# Designing a minibinder for a loop-rich site on a CBS domain protein

A tryptophan sits in a long loop of the target, a CBS domain-containing protein from Pseudonocardia, with prolines and leucines nearby and a short helix beyond. A 93-residue minibinder is modelled against this surface. All structures and binding outcomes here come from computer prediction, with nothing measured.

Target sequence: MRVQDVMRRAGTVEAGMPIPTASAVLAARGDEVAPVADSSGRLVGVVTRGDLAGPVLPNGWQLELDPEAVVAAVMTHRPVVVRPGDDLGAVVSLMRTRALPAVAVGDGARVVGVLLLADAARAVDPVGR

Starting binder: QTLPPEEGFKNLVKLLSGIPFVPNDIAKLFDPEAVEIVHEFMDEKVENHKDLLGEDFSELLQKELDKRKEKTKKAMEKENKKFEKEKKKEEKQ

In silico complex, binder last:
């Protein structure tokens, strides 16, 4: 089983994009996660819908983040990059060892998706987790 | 493959600037747990940027963070005083 069999083919968002805009883009695409590119198209981070929404307060109220704040302020910087053809079991082991909830998928210059640990772990261990 | 430190500083300051209004709203709820969650979020974002920012920008951010936490403490004390005044009025009836 390879990374590409389980990865999400998510389009990028820009590091300078306002948080509400990025949140709407992910929602419209049905994406829970996106790679983040700088103005040159280079991978600089990974961001989730949770990152863009901010923390949930005790009564279930969502803390509203400043609408002019940008993706780069909440993204995970310096993402680990794996290849689509990498062995899924090896990548799951790496992600667990380094406590990485997500990794970018691509060749460093071109990003094709994101692998979530939850998806990868379910695929390699379909029972009891 | 990292953003320039000055850009990282600007981005994080913008995010944190929006939070002062949120601490005032949280203090109106009189909920210490909500305040702690917000402060932990702020601490997390500052920590996540530490390696990007270097020493000088990190010091500036820590000072700004401390100022905002103090503002929240004062807002909570103000709301608590209002609550105690209202409670005393009800007890006299």
């Amino acid at each position: 089983m390879r990374v590409q069999d389980v990865m999400r083919r998510a389009g990028t968002v820009e590091a300078g994009m306002p948080i509400p805009t990025a949140s709407a883009v992910l929602a419209a695409r049905g994406d829970e996660v996106a790679p983040v590119a700088d103005s040159s198209g280079r991978l600089v981070g990974v961001v989730t819908r949770g990152d863009l929404a901010g923390p949930v307060l005790p009564n279930g109220w969502q803390l509203e983040l400043d609408p002019e704040a940008v993706v780069a302020a909440v993204m995970t910087h310096r993402p680990v990059v794996v290849r689509p053809g990498d062995d899924l079991g090896a990548v799951v082991s790496l992600m667990r060892t380094r406590a990485l909830p997500a990794v970018a998928v691509g060749d460093g210059a071109r990003v094709v998706g994101v692998l979530l640990l939850a998806d990868a772990a379910r695929a390699v261990d379909p029972v009891g987790r | 493959q990292t953003l320039p430190p000055e850009e990282g500083f600007k981005n994080l300051v913008k995010l944190l600037s929006g939070i002062p209004f949120v601490p005032n709203d949280i203090a109106k709820l009189f909920d210490p747990e909500a305040v702690e969650i917000v402060h932990e979020f702020m601490d997390e974002k500052v920590e996540n940027h530490k390696d990007l920012l270097g020493e000088d920008f990190s010091e500036l951010l820590q000072k700004e963070l401390d100022k905002r936490k103090e503002k929240t403490k004062k807002a909570m004390e103000k709301e608590n005083k209002k609550f105690e005044k209202e409670k005393k009025k009800e007890e006299k009836q």

Each variant makes substitutions in the running best, which begins as the starting binder, and is compared with it.

## The edges of the site and the binder's N-terminus

Problem: Were the binder to carry V22N/A34W/D51Y, how would it fare against the running best?

Solution: It is predicted to bind worse, with no reliable placement on the target. In the starting binder, loop residue V22 rests on target L63, while in helix 2, A34 meets target P58 and D51 grazes target R78. Asparagine may suit leucine poorly, or tryptophan may crowd the proline, but the effects cannot be separated.

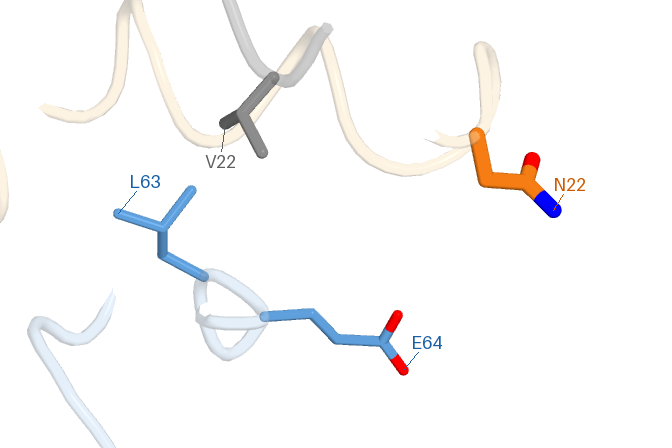
V22N laid onto the earlier pose near target L63 and E64, with the old side chain gray, the new one orange and target residues blue. Only one of the repeated predictions is pictured each time, with dashes for its possible hydrogen bonds; the text goes by what most predictions agree on, which may be fewer bonds.

Problem: Is the T2S variant worth pursuing for binding?

Solution: Yes, it is predicted to bind better and becomes the running best. Serine keeps the hydroxyl, sheds a methyl group and still lies against target R78. Elsewhere, binder P20 replaces V22 against target L63. The smaller residue may help the N-terminal loop settle, though the contacts give no clear cause.

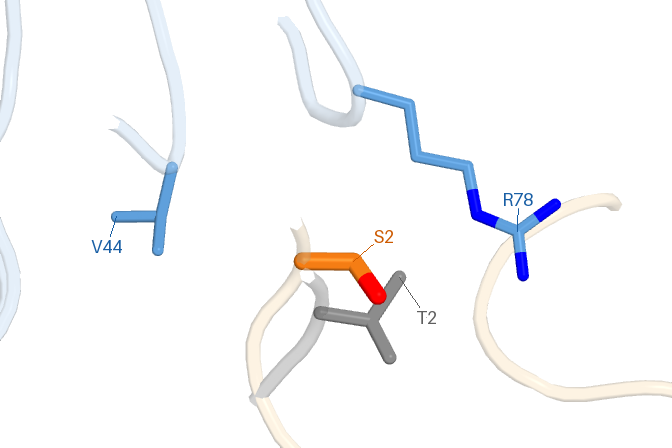
T2S beside target V44 and R78.

Problem: Characterise the binding outcome of Q1I/N11R/E33V.

Solution: Predicted binding is greatly impaired, and the pose becomes uncertain. Binder Q1 only brushes the target around L43, whereas N11 in helix 1 touches target V70 and A73, and E33 in helix 2 touches target P58. A long, charged arginine may fit that small nonpolar patch badly, but it is not tested alone.

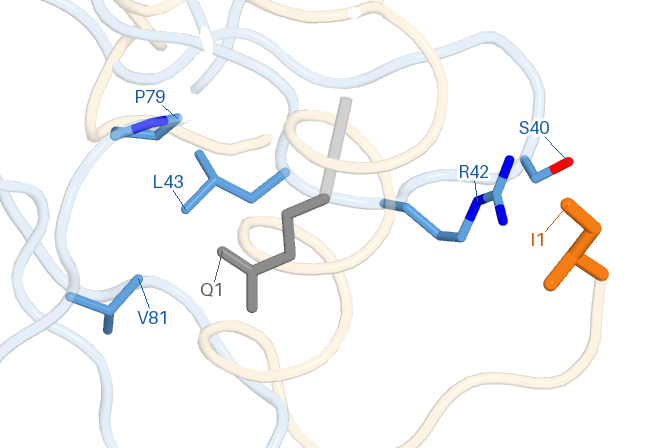
Q1I laid onto the earlier pose near target R42, L43 and P79.

Problem: How would a binder carrying N48L compare with the running best?

Solution: It is expected to bind far worse. This helix 2 position trades a faint contact with target H77 for one with T76, and the binder shifts. Binder L3 leaves target V44 and M75, and new contacts along the target's long loop, including a hydrogen bond from binder D31 to N59, apparently fail to compensate. Why such a peripheral change moves the binder is unclear.

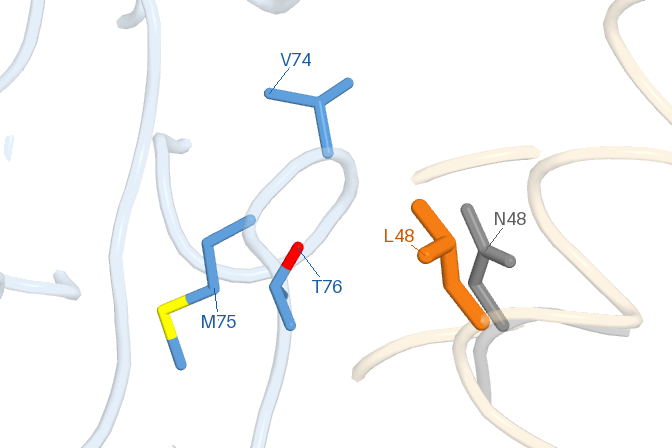
N48L beside target V74, M75 and T76.

Problem: Does L3M/I37V/L52F merit pursuing for binding?

Solution: No, the prediction is weaker binding. Binder L3 nestles among target A15, V44 and M75, while methionine reaches A72 instead. In helix 2, the shorter V37 keeps target P58 but loses L57, and F52 adds target R78 to its contact with H77. The lost hydrophobic packing plausibly outweighs the additions.

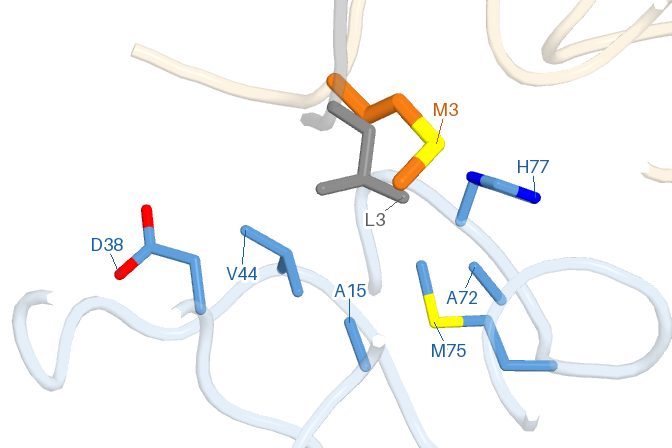
L3M among target A15, V44, A72 and M75.

## The hydrophobic centre and the binder's connecting loop

Problem: What is the binding outcome of L15V/K28Q/F41E?

Solution: Modelled binding is severely impaired, with no dependable pose. Binder L15 in helix 1 lies against target L65, A69, A73 and V74, and F41 in helix 2 covers target P55 and L65. Shortening one and charging the other probably spoils this hydrophobic centre. Binder K28, in the loop, has no lasting contact to lose.

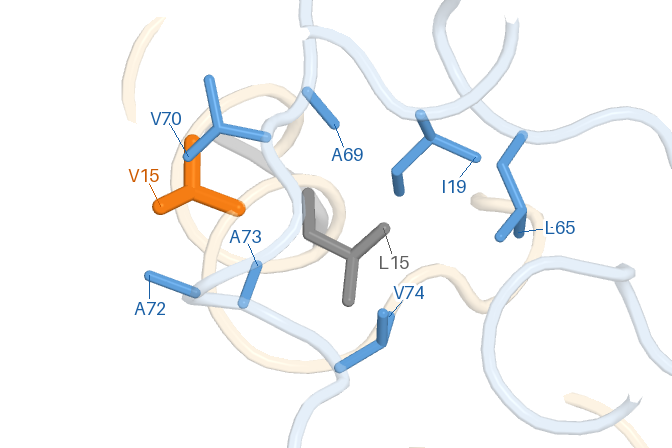
L15V laid onto the earlier pose near target L65, A69, A73 and V74.

Problem: Were the binder to carry N11Q/L15S/I37M, how would it fare?

Solution: It is likely far worse than the running best, and cannot be placed reliably. Small, polar serine is an unlikely substitute for leucine in the nonpolar centre. However, the binder's contacts from N11 to target V70 and A73, and from I37 to target L57 and P58, are also at stake.

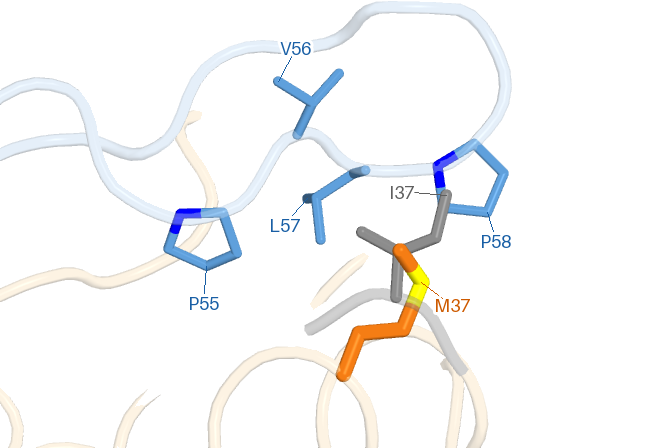
I37M beside target P55, V56, L57 and P58.

Problem: Is K28L worth pursuing for binding?

Solution: No, it is predicted to bind worse. Unlike the lysine, leucine reaches target L57, and binder K45 gains a salt bridge to target D51. Meanwhile, binder L3 loses target A15. That loss may matter, and added contacts evidently do not guarantee a better prediction.

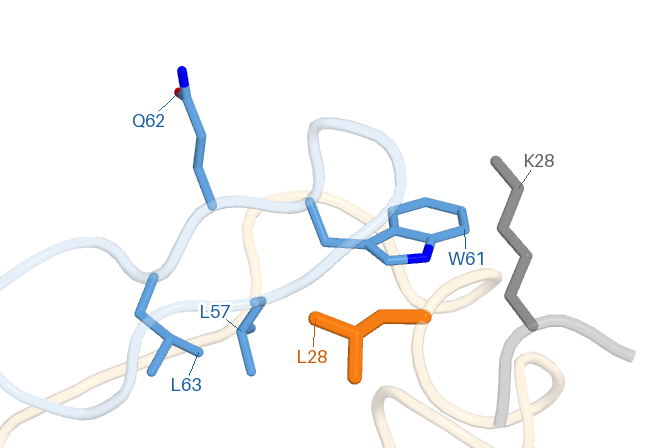
K28L near target L57, W61 and L63, with the old binder laid onto the new pose.

Problem: Characterise the binding outcome of F30T.

Solution: Predicted binding improves, and the substitution is carried forward. Neither side chain at this loop position holds a steady contact with the target. Binder F21 now meets target L65, D66 and P67, while binder P20 leaves target L63. The benefit is presumably indirect, perhaps through a rearranged loop.

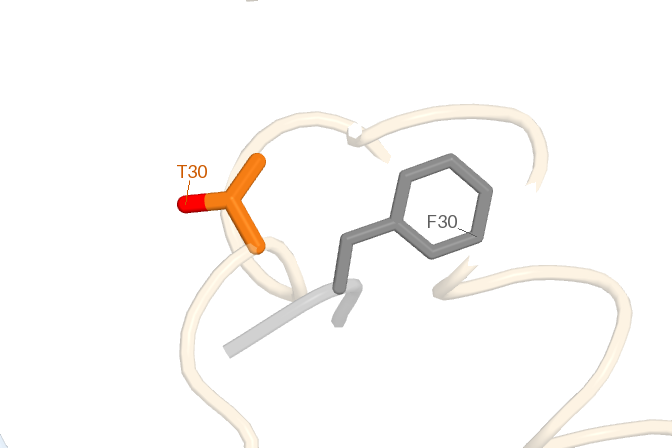
F30T, with no target residue close enough to draw.

Problem: How would K14E/L15M/L52H fare against the running best?

Solution: It is expected to bind far worse, and no trustworthy pose emerges. Binder K14 in helix 1 forms salt bridges with target D66 and E68, which should repel a glutamate. The variant also alters L15 in the hydrophobic centre and L52 against target H77, so charge reversal is only one candidate cause.

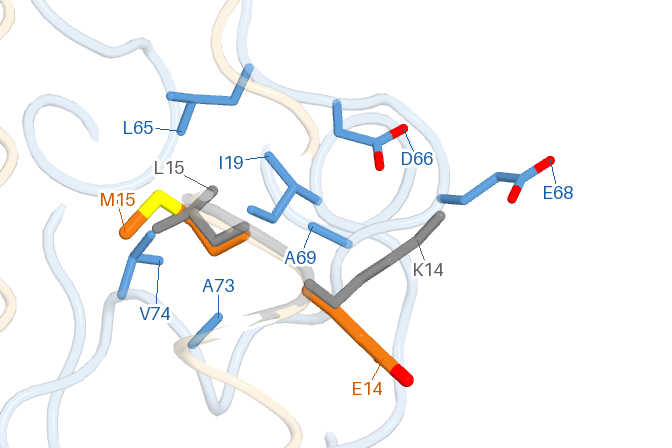
L15M and K14E near target L65, D66, E68, A69 and V74.

Problem: Is D31M a variant to pursue for binding?

Solution: No, predicted binding is much worse, with the placement uncertain. Binder D31 only skims target P58, so its contacts do not explain the drop. Aspartate often stabilises turns and helix starts, and it may do so here, just ahead of helix 2.

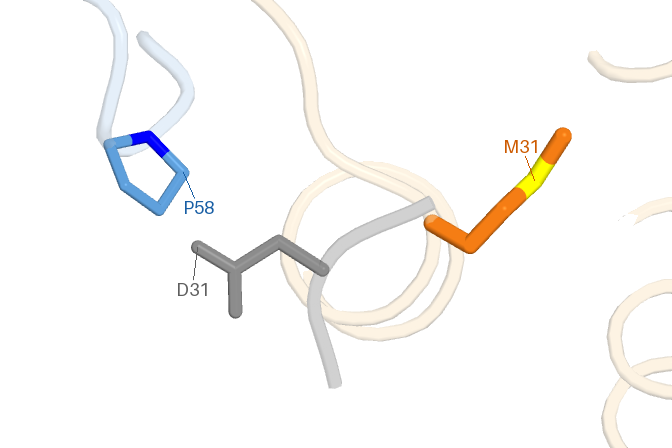
D31M laid onto the earlier pose near target P58.

## The binder's helices and their flanking loops

Problem: What binding outcome follows from E79D?

Solution: Binding is predicted to be impaired. Position 79 lies in the binder's helix 3 and has no steady target contact before or after. Aspartate favors helices less than glutamate does, which offers a possible explanation where contacts offer none.

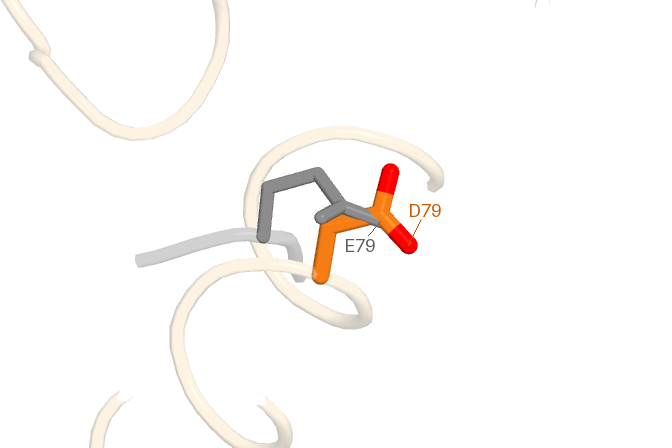
E79D, with no target residue near enough to show.

Problem: Were the binder to carry F41M, how would it compare?

Solution: It is likely far worse than the running best, with no convincing pose. This single substitution removes the ring that spans target P55 and L65. Methionine is also hydrophobic, so the site appears to need phenylalanine's broad, rigid shape as well.

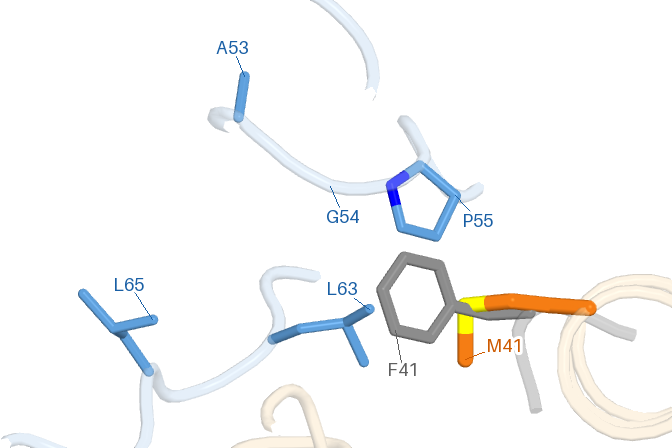
F41M near target P55, L63 and L65.

Problem: Is F21V/L29P/D51E worth pursuing for binding?

Solution: Yes, it is predicted to bind better, and all three substitutions enter the running best. In helix 2, the longer E51 turns a glancing contact with target R78 into a salt bridge. In the loop, V21 gives up target L65, D66 and P67, P29 gives up target L57, and binder K28 leaves target W61. The salt bridge and a stiffer loop are both plausible contributors, but neither is isolated.

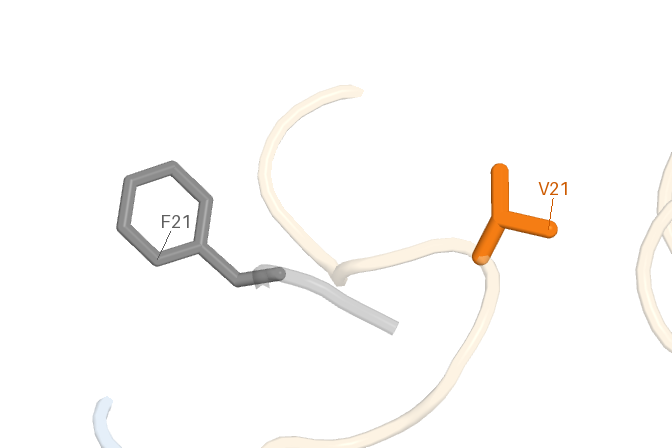
F21V, with the old binder laid onto the new pose and no target residue close enough to draw.

## The N-terminal end and the rim of the interface

Problem: Characterise the binding outcome of S2A.

Solution: Predicted binding is essentially unchanged, so serine stays. Alanine still lies against target R78, suggesting that the hydroxyl is dispensable. Together with T2S, this points to small size as the useful property.

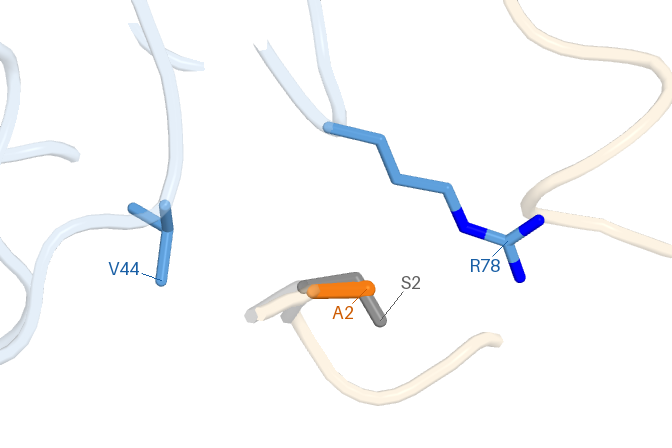
S2A beside target V44 and R78.

Problem: How would Q1N/I26D/N48L fare against the running best?

Solution: It is likely on par, and is not kept. Binder N1 loosens the contact with target R42, D26 loses a faint touch on target N59, and L48 skims target V74 through H77. N48L was very costly alone in an earlier design, so its effect seems to depend on the surrounding sequence.

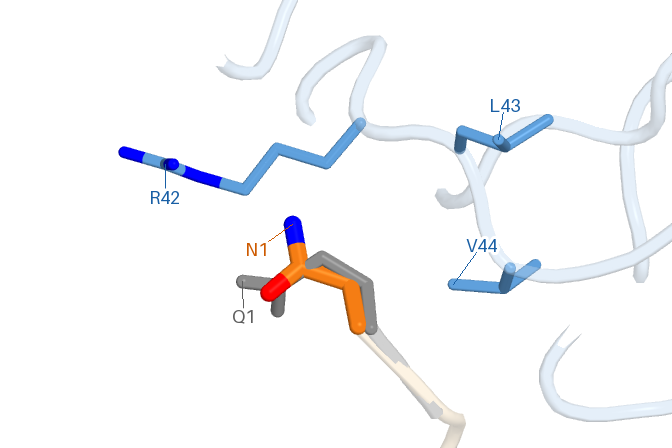
Q1N beside target R42, L43 and V44.

Problem: Does N11Q merit pursuing for binding?

Solution: No, it is predicted to bind far worse. Glutamine still touches target V70, but the pose shifts: binder S2 loses target R78, and binder L3 trades target V44 and M75 for A72. An extra methylene seems enough to disturb the fit, so this substitution may also have hurt N11Q/L15S/I37M.

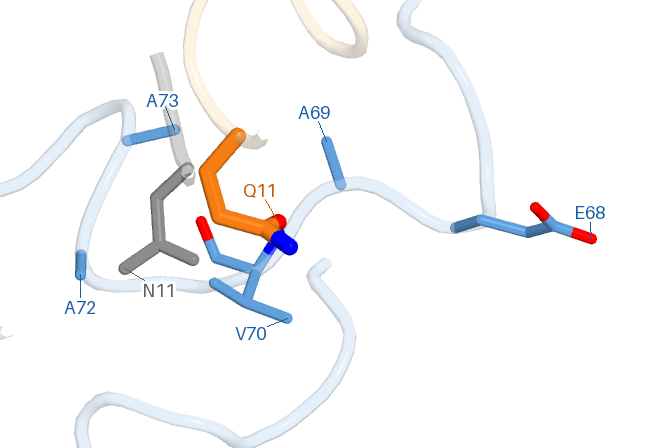
N11Q near target A69, V70 and A73.

Problem: What is the binding outcome of P20K?

Solution: Modelled binding is about the same, and proline stays. The contact with target L63 gives way to a backbone hydrogen bond with target E64. Binder G18 forms another with target D66, and binder V21 reaches target L57 and W61, but binder L15 loses target A69. The gains and losses appear to balance.

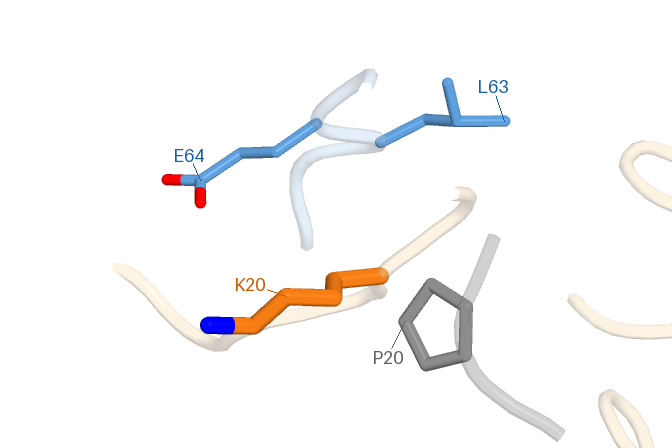
P20K beside target L63 and E64.

Problem: Were the binder to carry Q1N alone, how would it fare?

Solution: It is expected to match the running best, which is retained. The shorter amide leaves target R42 and merely grazes L43, V44, R78 and P79, suggesting that the R42 contact contributes little.

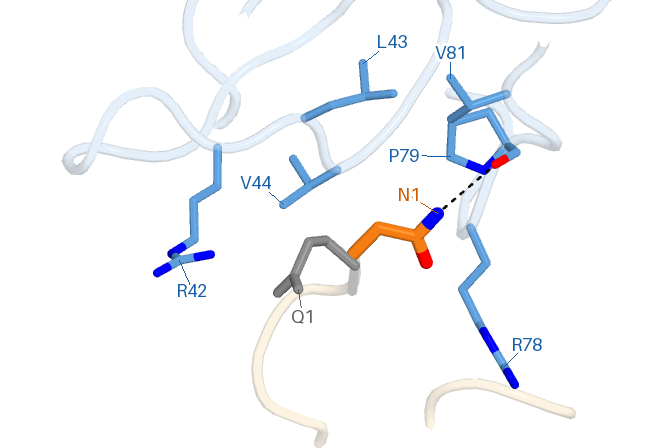
Q1N near target R42, L43, V44, R78 and P79.

## What this target wants from a binder

The best design overall carries T2S/F21V/L29P/F30T/D51E. It is predicted to bind far better than the starting binder, with a confidently modelled interface.

Final binder: QSLPPEEGFKNLVKLLSGIPVVPNDIAKPTDPEAVEIVHEFMDEKVENHKELLGEDFSELLQKELDKRKEKTKKAMEKENKKFEKEKKKEEKQ

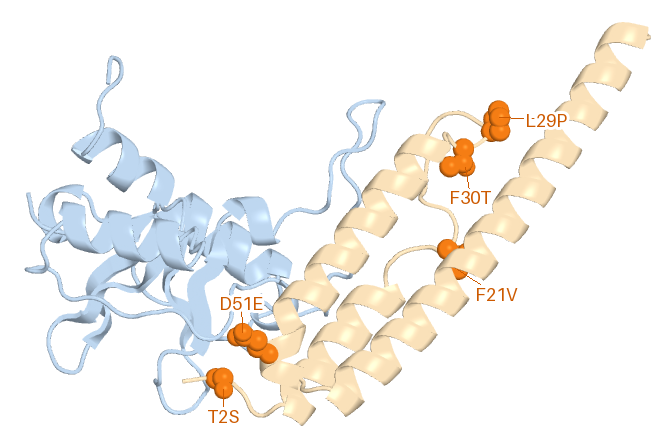
The final complex, with the target pale blue, the binder pale orange and side chains that differ from the start as orange spheres.

The predictions favor a hydrophobic centre, with binder F41 presenting an aromatic ring to target P55 and L65, and binder L15 filling the patch at target L65, A69, A73 and V74. Binder L3 against target A15, V44 and M75, and I37 against target L57 and P58, extend this packing. Only F41 is tested alone, so the case for the others is less direct.

Around the centre, they favor a small residue at binder position 2 and a compact asparagine at 11. The best design also pairs binder K14 with target D66 and E68, and binder E51 with target R78, while binder H49, never varied, hydrogen-bonds to target H77. Away from direct contact, the predictions prefer binder T30, D31 and E79.

They argue against replacing the ring at binder position 41 or lengthening position 11 and, more tentatively, against shrinking L15, reversing the charge of K14 or dislodging L3. Extra hydrophobic residues at the rim bring no dependable predicted gain.